The target was the Fe-S cluster assembly sulfur transfer protein SufU from Microbacteriaceae.

Target sequence: MSHELDDLYQQLILEHSRRPMGKGELDAPEGSITASHHEYNPSCGDELTLSIAANPETGELTDLKWEGQGCSISMASASILSQLFKEEGGFTLEEAETRIAAFREMIQSRGTIEPDEDLLGDAVALRGVSQFVMRVKCAMLGWVALEADLRHVRAALVRE

Starting minibinder sequence: QRPYLSRPYSSLSPEEKRRARAEGERLLREYARKNGINIDPEKGYQIPAELVHEILRNVKDPLNRAALIYLFFYPPEEQ

Co-folded model of the target and the binder:
């Protein structure tokens, strides 16, 4: 990892954990499908609850919010996920699932894969976390919570 | 003297990384003692983000900040 990437990593973690994006209450228009999932890391006590609102006709995500507490990595990772959501103008279910899969592959690679910056944006700065086995769970908390929420939305769409 | 703390973490040798960690732990231990905070400095990478920001707001020396940042963001190397 180059000197410039170390600086970006430290800067992004500090910035996103200090002023997290998407931390707060869900804005769910009347009739939205909503889902919420709590994730907890028993090894270090990090926890968060991530909530989504989806269009009831299409399942497209219109809002993503979270609350939580924990180490700088877990908070920054959830914030970076929220930043990506905002930059993309929301997610279809497939777009969200694709990005979760890409992030999981990167973070579990132990630094051996080149992440897709078009899919992951600033989250690629977290690839170095994959070399610290004890921090992988921290980085994954928000993404796993989103994955669980997406299963709920898909189930709700099938019902009607 | 701590010249290794002015260089990026990735540029440090394994010995320099161990020295940086020890210095960060020393600084965190001293901060905790002065402020009556119960933390394990050896697990500095696990402390809550809010406490990290409180500490860094109160530590202005660039080398002390670097040592603490290395402690907070770079878990110990496997032994």
């Amino acid at each position: 990892m180059s000197h410039e990437l170390d600086d970006l990593y430290q800067q992004l973690i500090l910035e996103h954990s200090r002023r997290p994006m998407g931390k707060g209450e869900l804005d769910a228009p009347e009739g939205s499908i909503t889902a919420s999932h709590h994730e907890y890391n028993p090894s270090c006590g990090d926890e968060l609850t991530l909530s989504i609102a989806a269009n009831p006709e299409t399942g497209e995500l219109t809002d993503l919010k979270w609350e939580g507490q924990g180490c700088s990595i877990s908070m920054a990772s959830a914030s970076i996920l929220s930043q990506l959501f905002k930059e993309e103008g929301g997610f279809t279910l497939e777009e969200a699932e694709t990005r979760i899969a890409a992030f999981r592959e990167m973070i579990q690679s132990r630094g051996t894969i080149e992440p897709d910056e078009d899919l992951l944006g600033d989250a690629v700065a977290l690839r170095g976390v994959s070399q610290f086995v004890m921090r992988v769970k921290c980085a994954m908390l928000g993404w796993v919570a989103l994955e669980a929420d997406l299963r709920h939305v898909r189930a709700a769409l099938v019902r009607e | 003297q701590r010249p290794y703390l002015s260089r990026p973490y990735s540029s440090l040798s394994p010995e320099e990384k161990r020295r940086a960690r020890a210095e960060g732990e020393r600084l965190l231990r001293e901060y905790a003692r002065k402020n009556g905070i119960n933390i394990d400095p050896e697990k500095g990478y696990q402390i809550p983000a809010e406490l990290v920001h409180e500490i860094l707001r109160n530590v202005k020396d660039p080398l002390n900040r670097a040592a603490l940042i290395y402690l907070f963001f770079y878990p110990p190397e496997e032994q």

Every structure and binding effect described here was computed, and none was measured.

The first variant made the replacements Y9Q+F73W in the binder. Y9, in a loop, had grazed target D6, while F73, in helix 3, had rested against target Q10, I13, L14 and S72 and hydrogen-bonded through its backbone to the target's own Y9. For this variant, predicted affinity fell relative to the starting design, which remained the incumbent, the best design so far. No reliable pose emerged. Tryptophan may have been too bulky for the site, but its effect could not be separated from that of Y9Q.

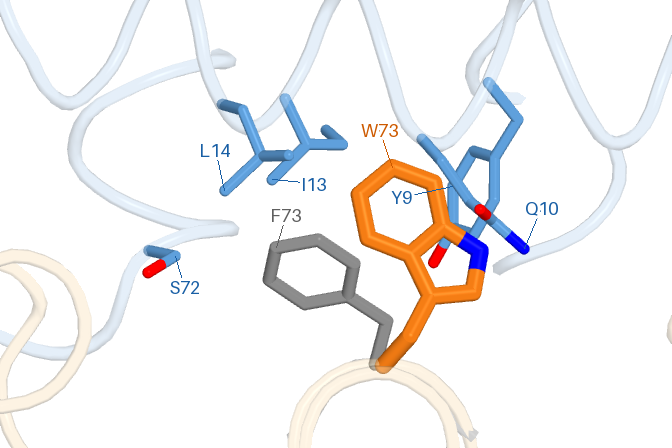
F73W is laid onto the earlier pose near target Y9, Q10, I13, L14 and S72, with the old side chain gray, the new one orange and target residues blue. Throughout, dashed lines are the polar contacts of just the one model drawn; only those that persist from model to model count as bonds in the text.

Next came H53E+Y74F. H53, in helix 2, had nestled against target L14, S17 and R18, hydrogen-bonding to S17 and the R18 backbone. Loop residue Y74 had hydrogen-bonded to target D6 and Q10 and leaned on target Y9, Q10 and F132. Given these replacements, predicted binding dropped sharply, and the binder could not be placed with confidence. Both altered hydrogen-bonding groups, so the pair alone did not reveal which mattered.

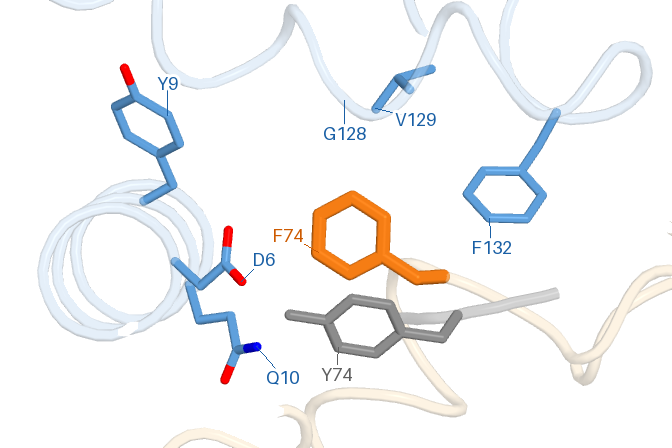
Y74F is shown with target D6, Y9, Q10, V129 and F132.

P48I replaced a loop proline that had only brushed target G70 and C71. The variant's modelled grip loosened greatly, leaving no dependable pose. Proline restricts the backbone, so its likely contribution was to shape the loop leading into helix 2.

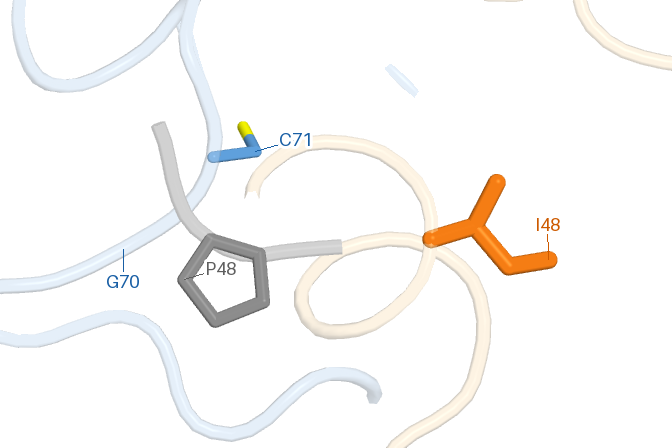
P48I is laid onto the earlier pose beside target G70 and C71.

A49V+H53Q changed helix 2, where A49 had touched target S72 and shared a backbone-to-backbone hydrogen bond with target G70, and H53 had engaged target L14, S17 and R18. The pair was predicted to reduce binding severely, and no pose could be trusted. A branched valine may have obstructed the close backbone approach, or glutamine may have failed to reproduce histidine's bonds.

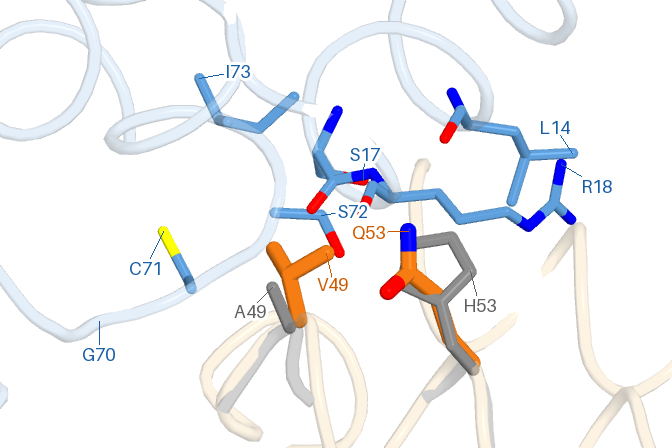
A49V+H53Q is laid onto the earlier pose near target L14, S17, R18, G70 and S72.

Y70W enlarged a helix 3 residue that had lightly touched target Q10. This binder was a far stronger predicted hit and became the incumbent. W70 still only skimmed Q10, but binder L56 and I69 now met target L14, and H53 bonded to that residue's backbone. Hydrogen bonds from binder S10, F73 and Y74 to target M1, Y9 and D6, respectively, disappeared. The larger ring may have helped indirectly, settling the binder's helices against L14.

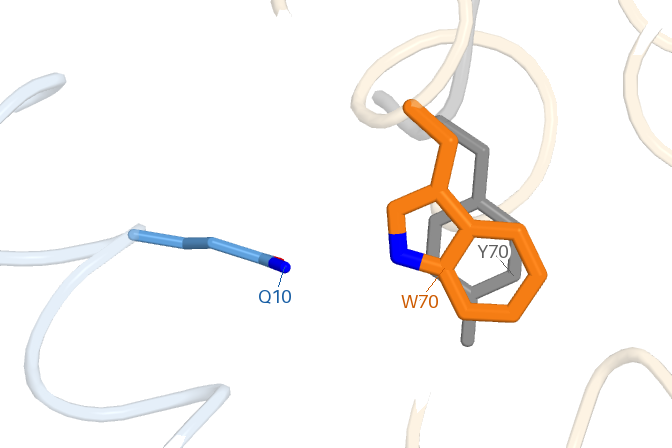
Y70W is shown beside target Q10.

With W70 carried forward, P75A replaced a loop proline that had lain against target F132, M134 and R135. Computed affinity fell far below the incumbent's. Alanine scarcely reached F132 and R135, and the pose shifted: binder Y45 lost its packing against target M134 and R135, while binder P8 met target D7. Proline's ring and rigidity probably braced this part of the interface.

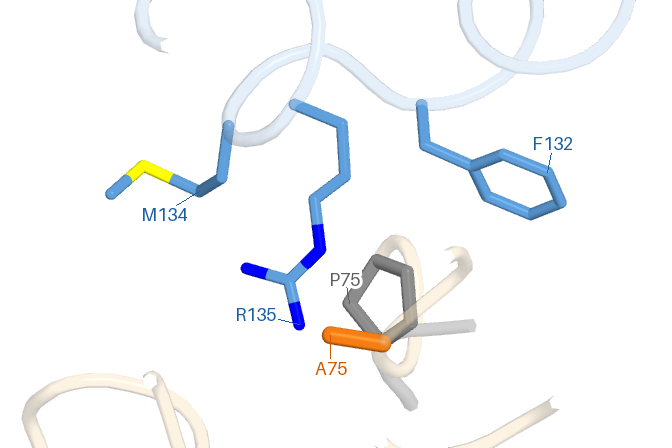
P75A is shown with target F132, M134 and R135.

In I47V+L56W, loop residue I47 had grazed target C71, and L56, in helix 2, had rested on target L14. Predicted binding dropped steeply, with no credible pose. Tryptophan may have crowded L14, although the shorter valine could also have left the loop less well supported.

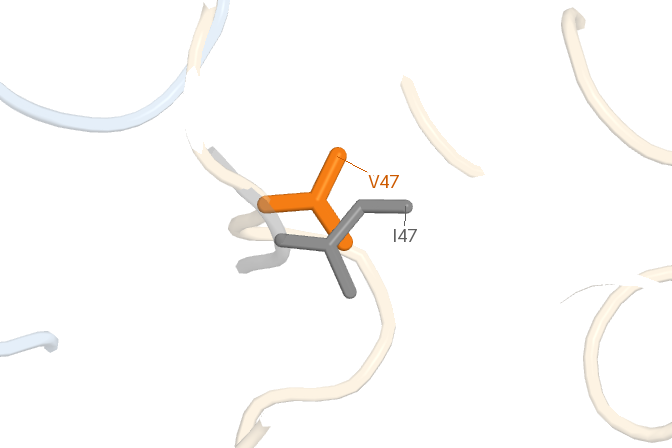
I47V is shown with no target residue close enough to be drawn.

E77D shortened an acidic loop residue that had made no lasting contact with the target. The modelled grip loosened greatly. D77 likewise found no steady partner, and elsewhere binder H53 lost its hydrogen bond to the target L14 backbone. The contacts did not explain so large an effect.

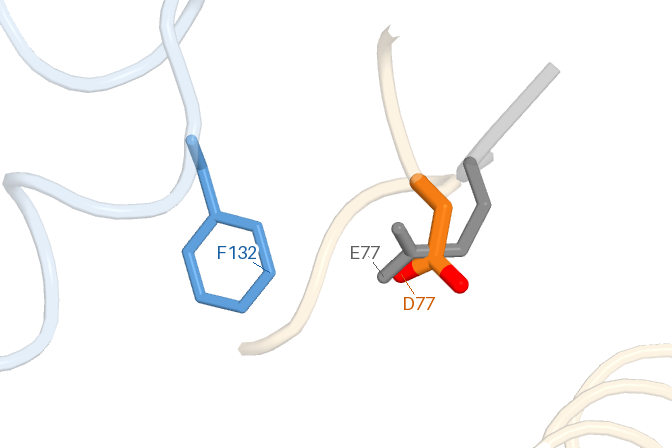
E77D is shown with target F132.

Y45M+I47A altered the loop before helix 2. Y45 had packed against target M134 and R135, with a backbone hydrogen bond to R135, and I47 had brushed target C71. Together the replacements greatly reduced predicted binding. M45 kept the R135 contacts but lost M134, and A47 skimmed target G70, C71 and S72. Binder F73 also lost a backbone bond to target R135, and P75 its packing there. The patch seemed less well supported, though neither replacement could be singled out.

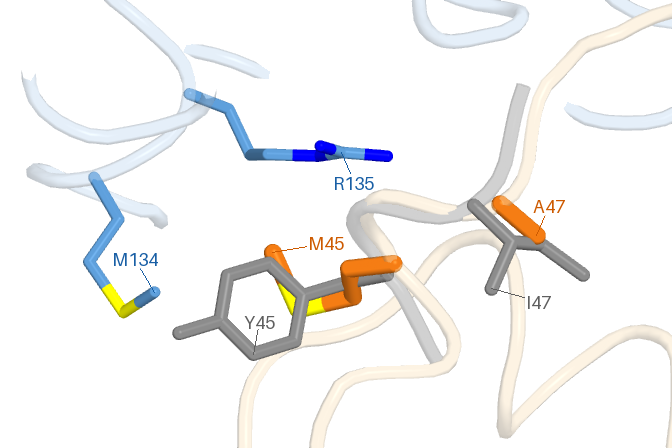
Y45M+I47A is shown with target M134 and R135.

S6T+Y45E changed S6, a loop residue with no steady target partner, and the same tyrosine that lay against target M134 and R135. This binder was a far weaker predicted hit than the incumbent. T6 stayed uninvolved and E45 retained the tyrosine's contacts, so these offered no explanation. Partly burying a carboxylate may have been costly, since no salt bridge to R135 appeared in compensation, but S6T could not be excluded.

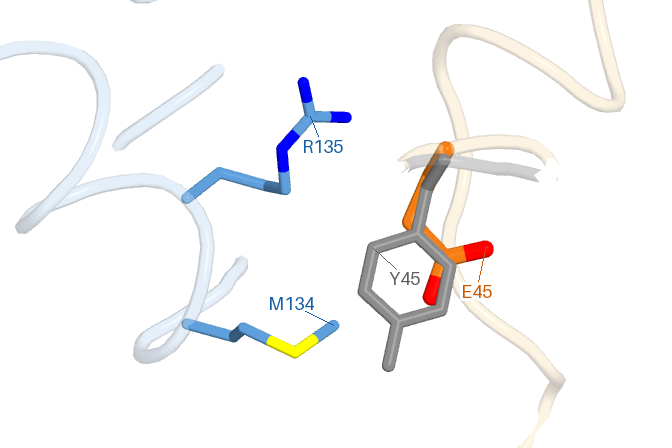
Y45E is shown with target M134 and R135.

Y45H then replaced that tyrosine alone, again facing target M134 and R135. Predicted affinity rose, and H45 joined W70 in the incumbent. Histidine preserved both the packing and the backbone hydrogen bond, leaving no obvious cause for the gain. A smaller ring, still flat and largely uncharged, may simply have fitted better.

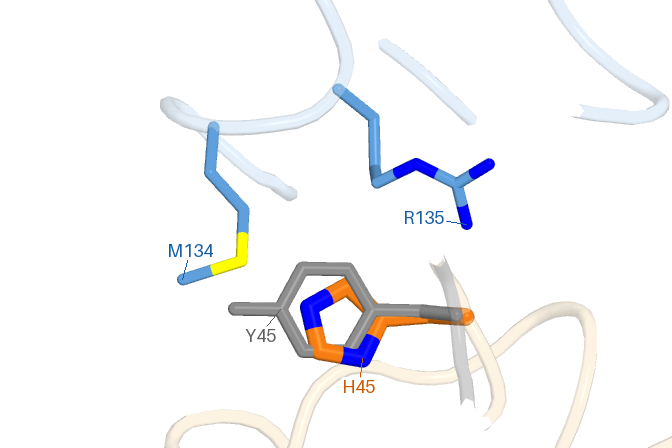
Y45H is shown with target M134 and R135.

I47D put a charge where the loop isoleucine had lightly touched target G70, C71 and S72. Computed binding dropped sharply, and no reliable pose remained. Aspartate is costly to strip of water, and isoleucine may have supplied hydrophobic support for the loop despite its faint target contacts.

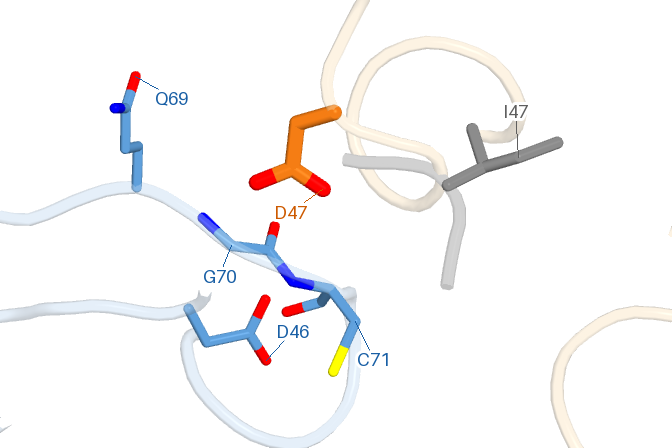
I47D is laid onto the earlier pose near target D46, Q69, G70 and C71.

A66K+F73L changed helix 3. A66 had lacked a steady partner, whereas F73 had packed against target Q10, I13, L14 and I73 and bonded through its backbone to target R135. The predicted grip tightened, and both replacements entered the incumbent. K66 formed a salt bridge with target D7, while L73 kept the Q10 packing and the R135 bond. Binder W70 gained a hydrogen bond to target Q10 and binder E78 met target V133, though Y74 lost a bond to the target L5 backbone. The new charge pair, the smaller side chain at 73, or both could have helped.

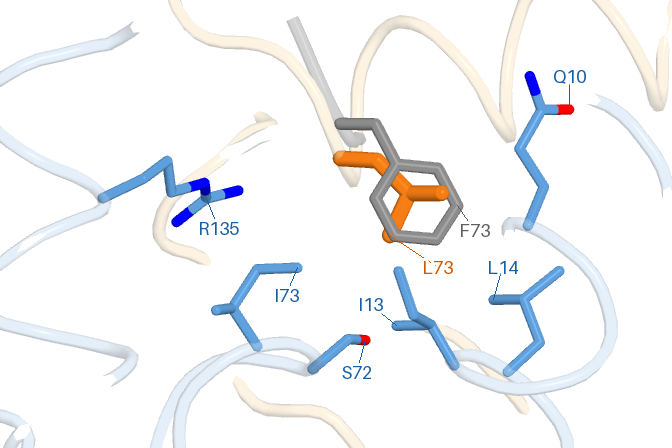
F73L is shown with target Q10, I13, L14, S72, I73 and R135.

Y74F, now alone, removed the hydroxyl from a loop tyrosine that had hydrogen-bonded to target Q10 and leaned on target V129 and F132. It did not appreciably alter predicted binding, and the incumbent kept Y74. F74 packed against target Q10 and F132, suggesting that the ring mattered more than the hydrogen bond.

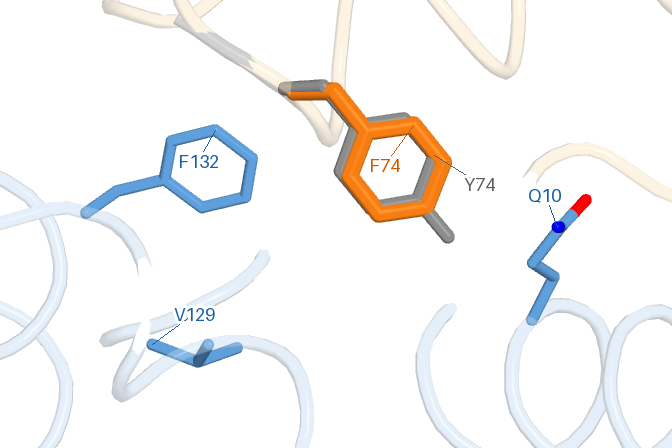
Y74F is shown with target Q10, V129 and F132.

G44A+Y74F repeated that replacement beside target Q10, V129 and F132 and added a methyl group to a loop glycine with no lasting target contact. The binder was a comparable predicted hit, and the incumbent stood. A44 found no partner, and F74 again met Q10 and F132. Binder H45 gained packing against target R135, while E78 lost its hold on target V133. The loop apparently had room for alanine.

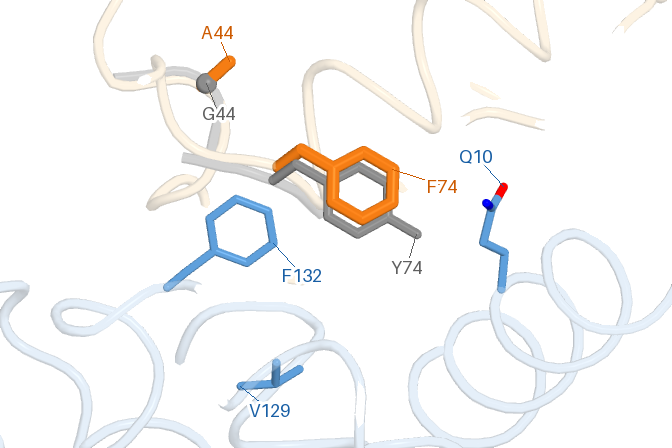
G44A+Y74F is shown with target Q10, V129 and F132.

H53E, by itself, replaced the helix 2 histidine that had packed against target L14 and R18 and hydrogen-bonded to their backbones and to target S17. Predicted affinity fell relative to the incumbent. E53 kept only the R18 packing, and binder E78 no longer rested on target V133. A negative charge near arginine seemingly could not make up for histidine's hydrogen bonds. This also pointed to H53E as the likelier liability in H53E+Y74F, although the background had changed.

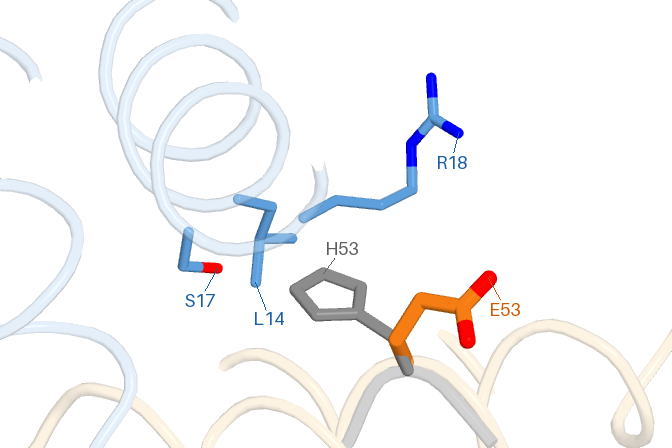
H53E is shown with target L14, S17 and R18.

Q46M replaced a loop glutamine that had rested against target C44. Modelled binding stayed about level, so Q46 was retained. Methionine kept that contact and also reached target M134, suggesting a position that accepted a flexible side chain of either polarity but gained little from extra packing.

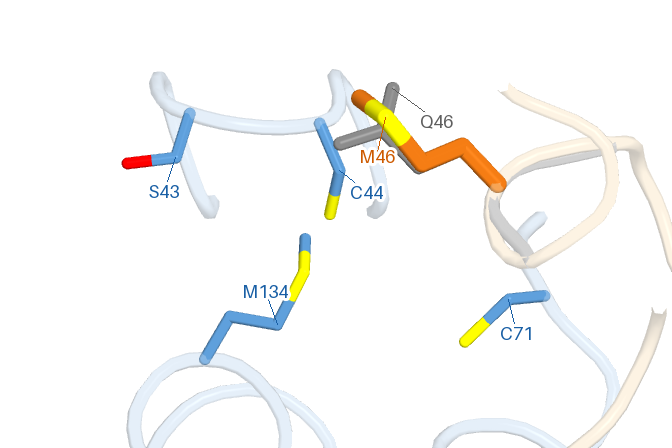
Q46M is shown with target S43, C44, C71 and M134.

In L56V+K66R, L56 of helix 2 had grazed target L14, and K66 of helix 3 had paired with target D7. The variant's computed grip loosened. R66 preserved the salt bridge, but V56 had no steady target contact, and binder H53 lost its bond to the target L14 backbone while gaining packing against target S17. Weaker support around L14 was a plausible cause, though arginine might have contributed.

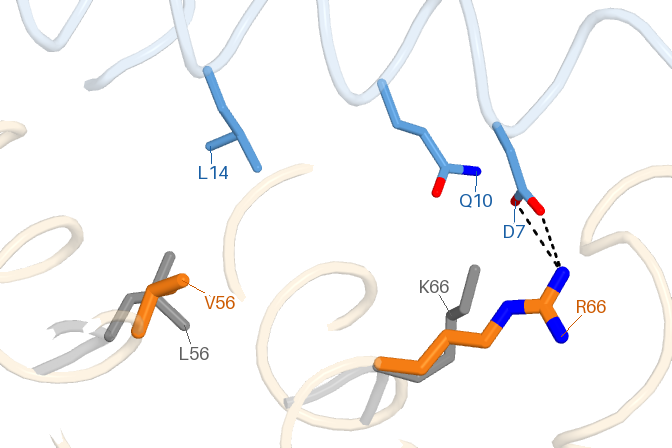
L56V+K66R is shown with target D7, Q10 and L14.

S10R+H53Y replaced a loop serine that had hydrogen-bonded to target H3 and D6, along with the histidine bonded to target L14, S17 and R18. The pair reduced predicted binding by a wide margin. R10 instead touched and hydrogen-bonded to target S2, Y53 kept only the packing against target R18, and binder W70 lost its bond to target Q10. Either larger side chain may have been a poor match for a closely spaced polar site.

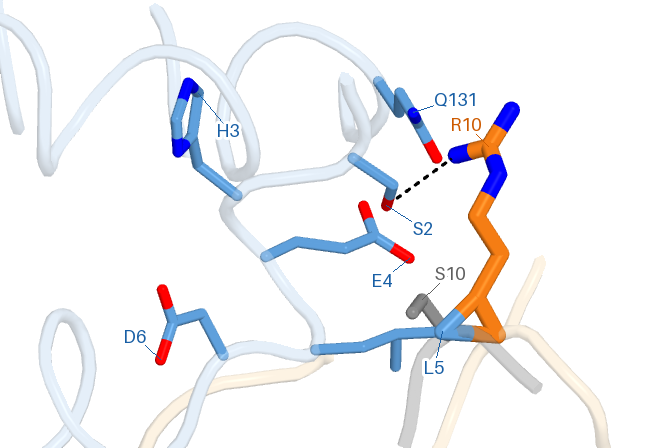
S10R is shown with target S2, H3, E4, L5 and D6.

The best design overall carried Y45H+A66K+Y70W+F73L. It was predicted to bind far better than the starting design, with a confidently modelled interface.

Final sequence: QRPYLSRPYSSLSPEEKRRARAEGERLLREYARKNGINIDPEKGHQIPAELVHEILRNVKDPLNRKALIWLFLYPPEEQ

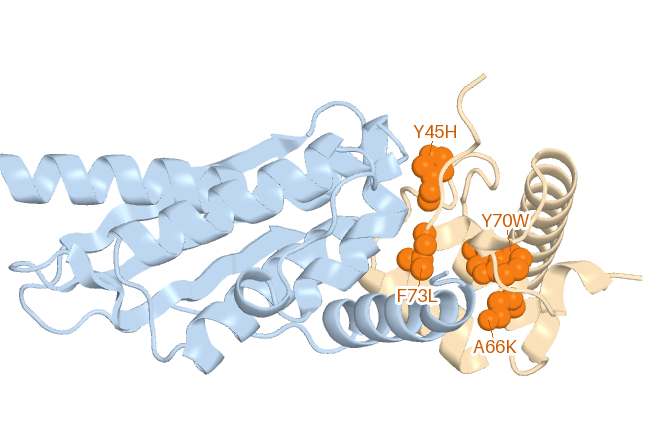
The whole final complex is shown with the target pale blue, the binder pale orange and the side chains that differ from the start as orange spheres.

Along the target's N-terminal helical region, the predictions favored histidine at binder position 53 for hydrogen bonds to target L14, S17 and R18, medium-sized hydrophobic side chains at 56 and 69 near target L14, and tryptophan at 70 beside target Q10. Lysine at 66, opposite target D7, and leucine at 73 were favored as a pair, and a small serine at 10 supplied bonds to target H3 and D6.

Against target F132, M134 and R135, they favored a ring at binder position 45, preferably histidine, either tyrosine or phenylalanine at 74, and proline at 75. The binder backbone at 45, 72 and 73 held target R135, and binder E78 paired with target R110. Near target G70, the preferred designs kept hydrophobic I47, rigid P48 and small A49, while binder positions 44 and 46 allowed some freedom.

The predictions argued against replacing the prolines at 48 and 75, placing acidic residues at 47, 53 and probably 45, and shortening E77. Added bulk at 10, 49, 56 or 73 also looked risky, although it was only tried alongside other replacements.